Editing a minibinder against the SIS domain of AgaS

The target was the SIS domain of AgaS, a D-galactosamine-6-phosphate deaminase from Shewanella sp. Its site was a mostly helical, largely hydrophobic surface with some polar and charged side chains.

Target sequence: LTERLADIRLQSEQPSKRVVFLGGGPLKAIAQEAALKYLELTAGQVVSAFESPLGFRHGPKSLVDSHTQVLVMMSSDPYTRQYDNDLIQELKRDNQALSVLTLSEELLTGSSGLNEVWLGLPFILWCQILAIYKAIQLKVSPDNP

Starting binder, 63 residues long: SFLEEYLEKLVDIMEKLIKLMKDDHHHHHHHHHHHSSSARELKKIISEIIEFNDEIDDALESQ

Modelled complex:
Amino acid sequence: LTERLADIRLQSEQPSKRVVFLGGGPLKAIAQEAALKYLELTAGQVVSAFESPLGFRHGPKSLVDSHTQVLVMMSSDPYTRQYDNDLIQELKRDNQALSVLTLSEELLTGSSGLNEVWLGLPFILWCQILAIYKAIQLKVSPDNP
Amino acid sequence: SFLEEYLEKLVDIMEKLIKLMKDDHHHHHHHHHHHSSSARELKKIISEIIEFNDEIDDALESQ
Repeated sequence: LTERLADIRLQSEQPSKRVVFLGGGPLKAIAQEAALKYLELTAGQVVSAFESPLGFRHGPKSLVDSHTQVLVMMSSDPYTRQYDNDLIQELKRDNQALSVLTLSEELLTGSSGLNEVWLGLPFILWCQILAIYKAIQLKVSPDNP
Repeated sequence: SFLEEYLEKLVDIMEKLIKLMKDDHHHHHHHHHHHSSSARELKKIISEIIEFNDEIDDALESQ
């Protein structure tokens, strides 16, 4: 986990002004929570948004610029994962984003096909760590002016 | 700072979750352990996450 923390810290050091959390199906609710915590912990200094990959592709994809970090939460369902992969390939081909980060259950835990009770927990915890590191970097503290 | 304290707490929770997931994945039945032990431990981790979120919300309100 210590090595993974260094990666999360490095991602938090990206000079982003906007972060978009993407998740399909059940992961959309996880992406929504991640975006809310990011916004709250950074005191609004980073604009945070969430969408499904399909909704993002058909709507606000034009918001992606060199100040926008995109984070994709990969679906475990093979059908939904096709849409995730299609979007990722398109974003990388466009090459407009500051970064495109993909998270998967396999990457976060080293396992796949875990039961449904585990769904979302590694994603939300990873994203919360990211948000805290960013808040520390920005020197935002609700208790310490 | 409290952010650094929250980071430490969140890392501890994440480590417990990853350990539990790896233990459950191995499925070592030779020890006569019931899978209910894994579910009970997961319930504890979920409770810690909920408590952590409440602490953050309280800290943000007191700003």

The binder's first helix lay along target residues including Trp118, Pro122, Leu125, Ile129 and Ile132, while its second also reached target Gln128, Lys37 and Glu40. All structures and changes in binding described here were computed, not measured.

The first step was D24V, replacing a binder aspartate that lay against target Trp118. Predicted affinity increased, and the edit was kept. Valine held the same contact, while binder Met14 gained target Leu108 and Trp126. A nonpolar side chain probably suited the indole ring better than a carboxylate, which is costly to remove from water.

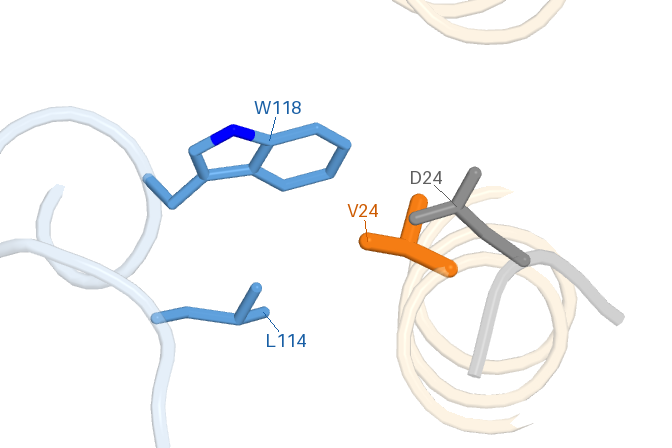
D24V beside target Leu114 and Trp118, with the old side chain gray, the new one orange and target residues blue. Throughout, dashed lines are the polar contacts of just the one model drawn; the text goes by what most predictions agree on, which may be fewer bonds.

Next, V11M changed a first-helix valine that touched only target Leu5. The modelled interface improved, and this became the best design so far. Methionine kept that partner and added target Ile129 and Tyr133, suggesting that its longer, flexible chain filled space that valine could not reach.

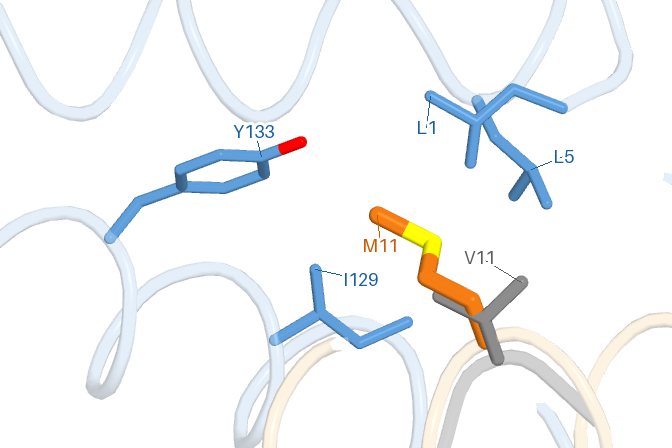
V11M with target Leu1, Leu5, Ile129 and Tyr133.

One turn along, M14L replaced a methionine surrounded by target Leu108, Pro122, Leu125, Trp126 and Ile129. The design ranked about the same, so the edit was not adopted. Leucine retained all of those partners except Leu108, apparently supplying much the same hydrophobic bulk.

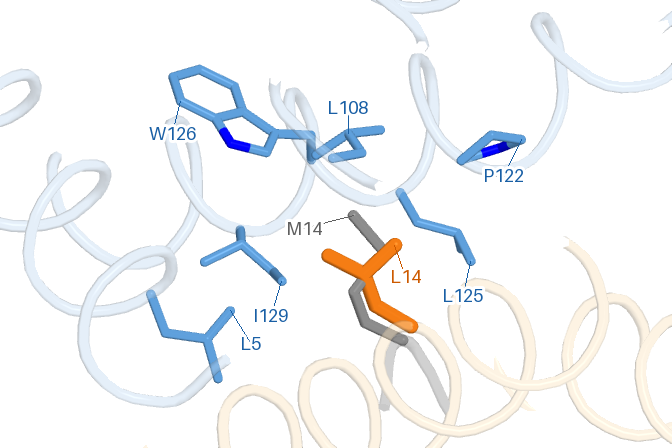
M14L among target Leu108, Pro122, Leu125, Trp126 and Ile129.

On the second helix, A59W enlarged an alanine that had no lasting target contact. The result was predicted to bind better and was carried forward. Tryptophan only grazed target Leu41 and Lys139, although binder Tyr6 and Leu10 now met target Ile132. A small shift in seating may have helped, but the new ring's own contacts explained little.

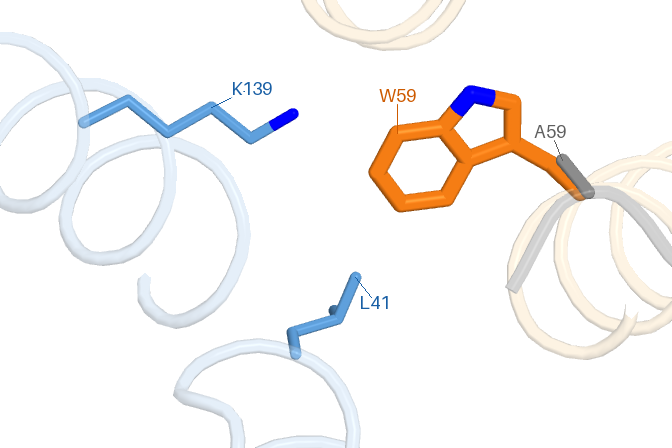
A59W near target Leu41 and Lys139.

The following step combined I18P, H25G, L42Q and L60Q. In the first helix, Ile18 had touched target Leu1 and Leu108, and His25 had hydrogen-bonded to target Glu105 and rested on the Ser111 to Leu114 loop. In the second, Leu42 had met target Trp118, and Leu60 target Glu40 and Leu41. Predicted affinity decreased sharply, and the edits were discarded. Glycine lost hold of the loop, proline met target Thr109, and both glutamines stayed in contact. Proline and glycine both tend to destabilize helices, a plausible cause, though no edit was isolated.

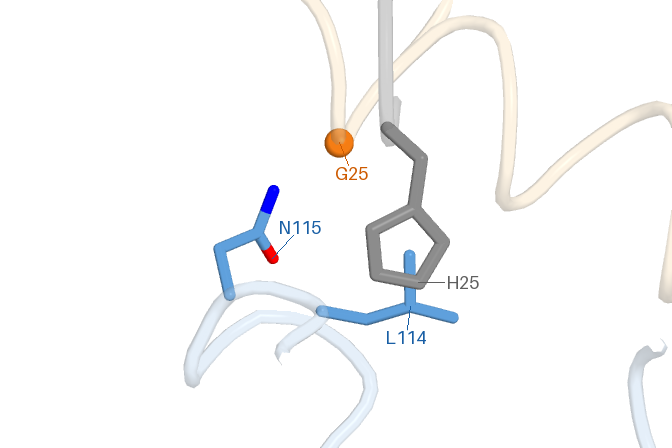
H25G near target Leu114 and Asn115, with the old binder laid onto the new pose.

L7G, I46T, I50K and N53W also came together. Binder Leu7 had lain against target Ile129, Ile132 and Tyr133. On the second helix, Ile46 had touched target Leu121, Ile50 had no regular partner, and Asn53 had brushed target Gln128. This design ranked far worse and was dropped. Glycine and threonine made only marginal contacts, lysine made none, and tryptophan packed against and hydrogen-bonded to target Gln128. Lost hydrophobic packing at binder positions 7 and 46 was a likely contributor.

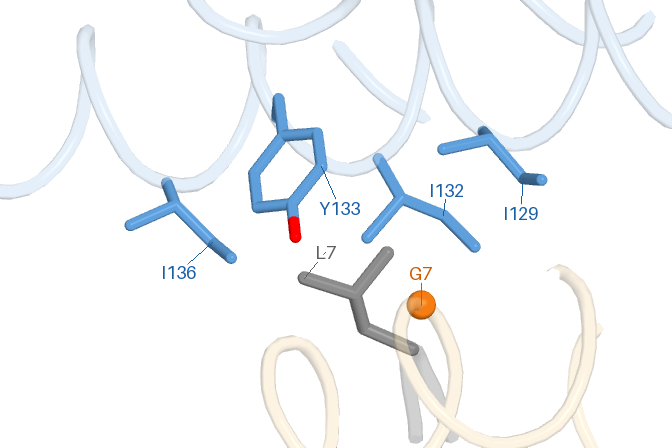
L7G with target Ile129, Ile132, Tyr133 and Ile136.

The next step paired Y6K with N53W, changing the binder tyrosine that touched target Ile132 and the asparagine that skimmed target Gln128. The pair was predicted to be advantageous, and both edits were kept. Lysine had no steady contact, while tryptophan again gave target Gln128 a packing surface and a hydrogen bond. That fuller contact may have driven the gain, and been outweighed in the previous step, but its effect could not be separated from that of Y6K.

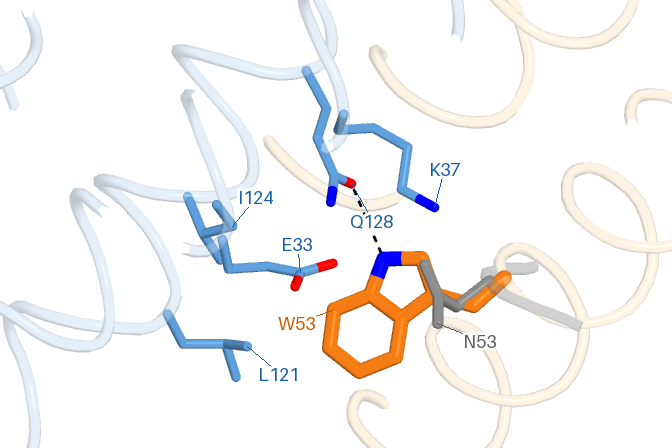
N53W with target Lys37, Leu121, Ile124 and Gln128.

Q63N shortened the binder's terminal residue, which sat in a loop without a stable target partner. The design was predicted to bind worse, so glutamine stayed. Asparagine found no partner either, and the contacts did not explain the loss.

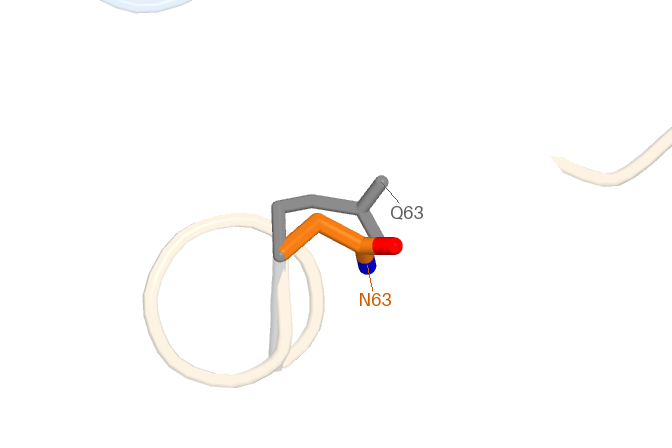
Q63N, with no target residue close enough to be drawn.

H25K and W53Q altered the histidine lying on target Ser111, Ser112 and Leu114 and the tryptophan at target Gln128. Predicted affinity was essentially unchanged, and neither edit was retained. Lysine formed a salt bridge with target Glu105 and hydrogen bonds to Thr109 and Ser111, while glutamine kept the bond to target Gln128 without the packing. The edits may have offset each other, or the new polar bonds may only have repaid the cost of displacing water.

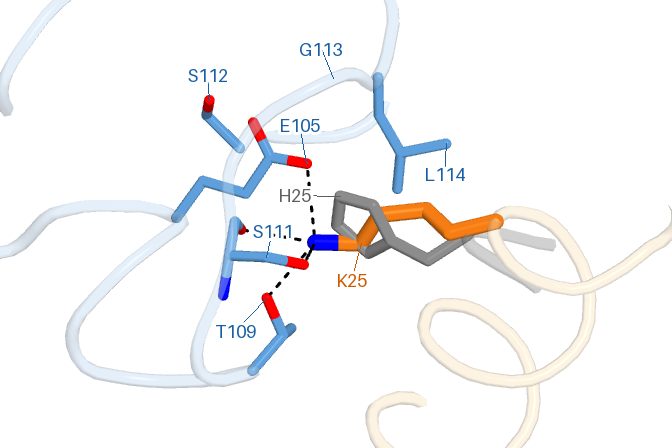
H25K with target Glu105, Thr109 and the loop from Ser111 to Leu114.

L42M exchanged a second-helix leucine resting on target Trp118. It was predicted to be tolerated, with no gain, and was not kept. Methionine met the same ring, although binder Leu20 lost touch with it. The two similarly sized side chains seemed interchangeable here.

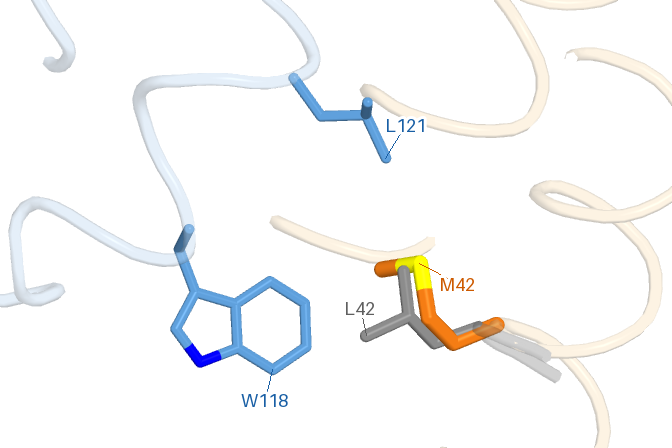
L42M beside target Trp118 and Leu121.

Then came M14L, H25L, L42K and E61A. Binder Met14 had occupied the patch around target Pro122 and Trp126, His25 had lain on the target's Ser111 loop, Leu42 had met target Trp118, and Glu61 had no steady partner. The modelled interface improved, making this the best design so far. Binder Leu25 spread across target Thr109 and Ser111 to Leu114, and binder Leu14 traded target Leu108 for Leu5. Lysine still touched target Trp118, presumably through its hydrocarbon stem, and alanine remained out of contact. Since M14L alone had been neutral, wider coverage of the loop was an attractive explanation, though an unproven one.

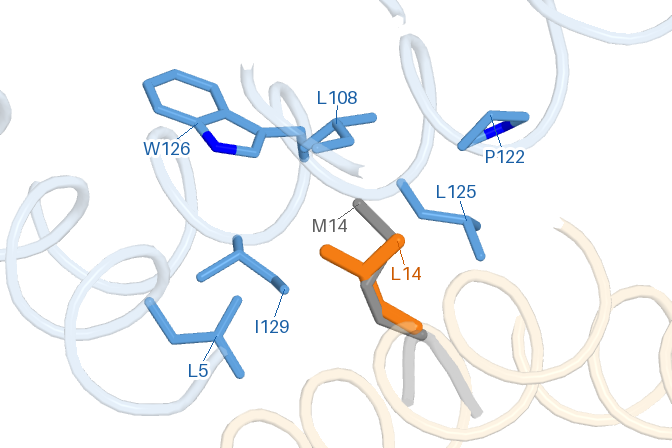
M14L with target Leu5, Leu108, Pro122, Leu125, Trp126 and Ile129.

K19E and D23E changed two first-helix residues that had no persistent target contact. The ranking hardly moved, and both edits were left out. Binder Glu19 just reached target Leu1 and binder Glu23 stayed clear, as might be expected of positions mostly facing solvent.

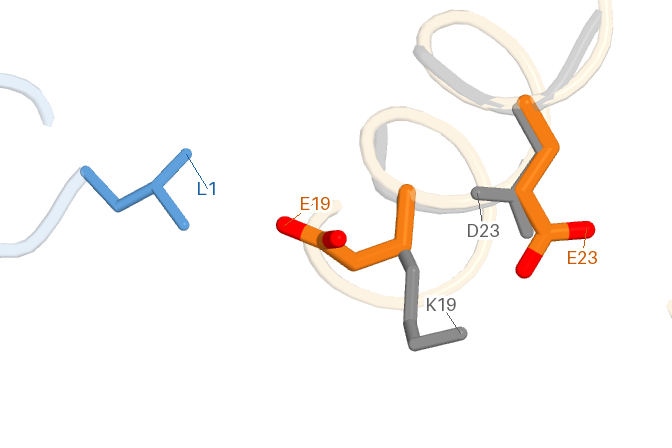
K19E and D23E, with target Leu1.

L3Y, L14V, V24I and L25V spanned the first helix. Binder Leu3 had touched target Ile136 and Lys139, and binder Leu14 the patch around target Leu125. The valine at 24 had grazed target Leu114, and the leucine at 25 had covered that loop. The design was predicted to bind far worse and was rejected. It could not be placed reliably on the target, so no new contacts could be read. Three added beta-branched residues, which are less comfortable in helices, might have disturbed both shape and fit.

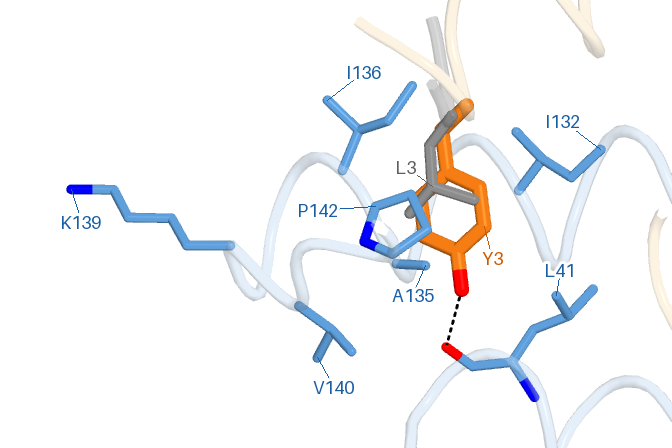
L3Y with target Ile132, Ala135, Ile136 and Lys139.

L10R replaced a binder leucine seated against target Leu125, Gln128 and Ile129. The edit was predicted to be severely damaging, and leucine stayed. Arginine hydrogen-bonded to target Gln128 and touched Leu125, Ile129 and Ile132, but binder Leu20 and Lys42 lost target Trp118. Burying a charge among hydrophobic side chains probably cost much more than the hydrogen bond returned.

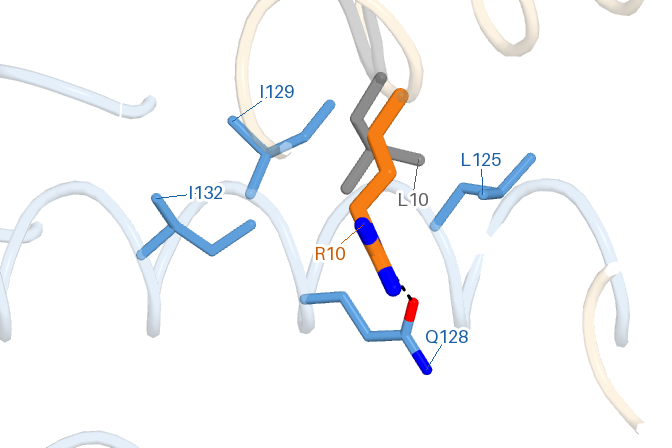
L10R among target Leu125, Gln128, Ile129 and Ile132.

In the second helix, S37K changed a serine with no regular target partner. Predicted affinity stayed about level, and the edit was not taken up. The lysine also made no contact, probably lying too far from the interface to matter.

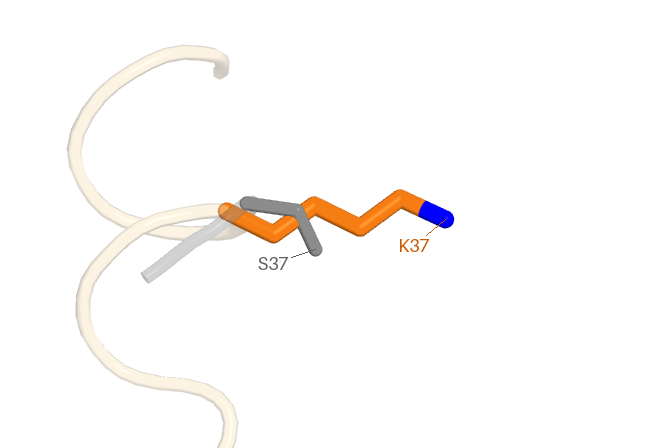
S37K, with no target residue near enough to be drawn.

L7G and Q63N were then tried together, changing the leucine on target Ile129, Ile132 and Tyr133 and the free terminal glutamine. The modelled interface deteriorated, and the pair was set aside. Glycine only skimmed target Ile132 and Tyr133, and binder Leu25 lost target Ser111 and Ser112. Reduced packing plausibly contributed, but Q63N had already ranked worse alone, so the loss could not be assigned to L7G.

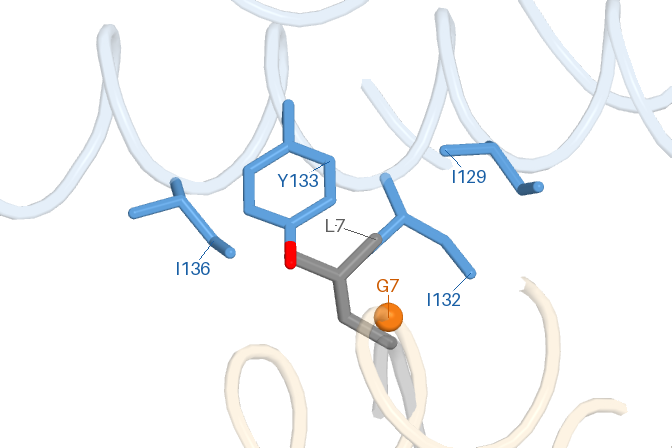
L7G beside target Ile129, Ile132, Tyr133 and Ile136.

L14V shortened the binder leucine that contacted target Leu5, Pro122, Leu125, Trp126 and Ile129. Predicted affinity decreased, and the edit was discarded. Of those partners, valine reached only Leu125 and Ile129. It appeared too short for a space that methionine and leucine had filled about equally well.

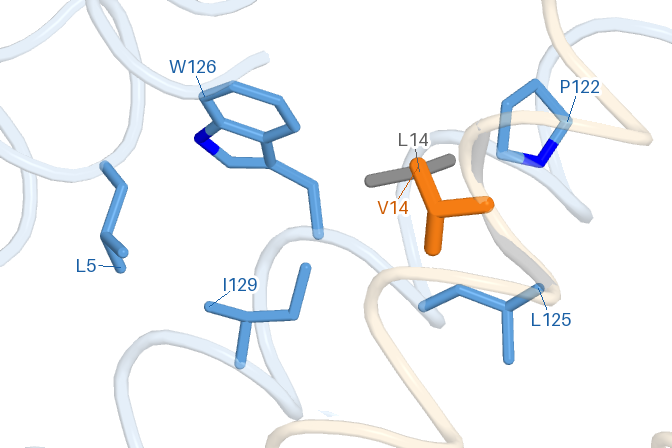
L14V with target Leu5, Pro122, Leu125, Trp126 and Ile129.

The best design overall carried Y6K, V11M, M14L, D24V, H25L, L42K, N53W, A59W and E61A. It ranked far better than the start, and its interface was predicted with confidence.

Final sequence: SFLEEKLEKLMDILEKLIKLMKDVLHHHHHHHHHHSSSAREKKKIISEIIEFWDEIDDWLASQ

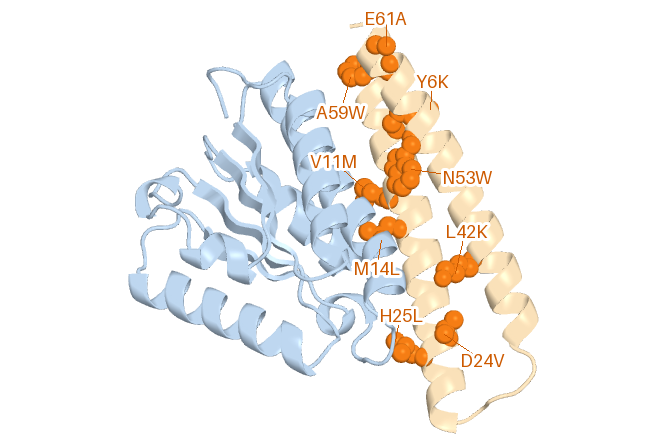
The final complex, with the target pale blue, the binder pale orange and side chains that differ from the start as orange spheres.

Overall, the predictions favored a continuous hydrophobic face on the binder's first helix, formed by positions 3, 7, 10, 11, 14, 17, 18, 20, 21 and 25. Single edits supported leucine over arginine at 10, methionine over valine at 11, leucine or methionine at 14, and valine over aspartate at 24, along with tryptophan at 59 on the second helix. Leucine at 25, against the target loop, and tryptophan at 53, against target Gln128, were favored only within combinations. Binder position 42 accepted several long side chains against target Trp118, while binder Ile46, Ile49, Leu60 and the salt bridge from Asp57 to target Lys37 completed the second helix's contacts. The predictions argued against burying a charge in the hydrophobic face or shortening its side chains and, less directly, against glycine or proline within the helices. Extra polar bonds did not by themselves ensure higher predicted affinity.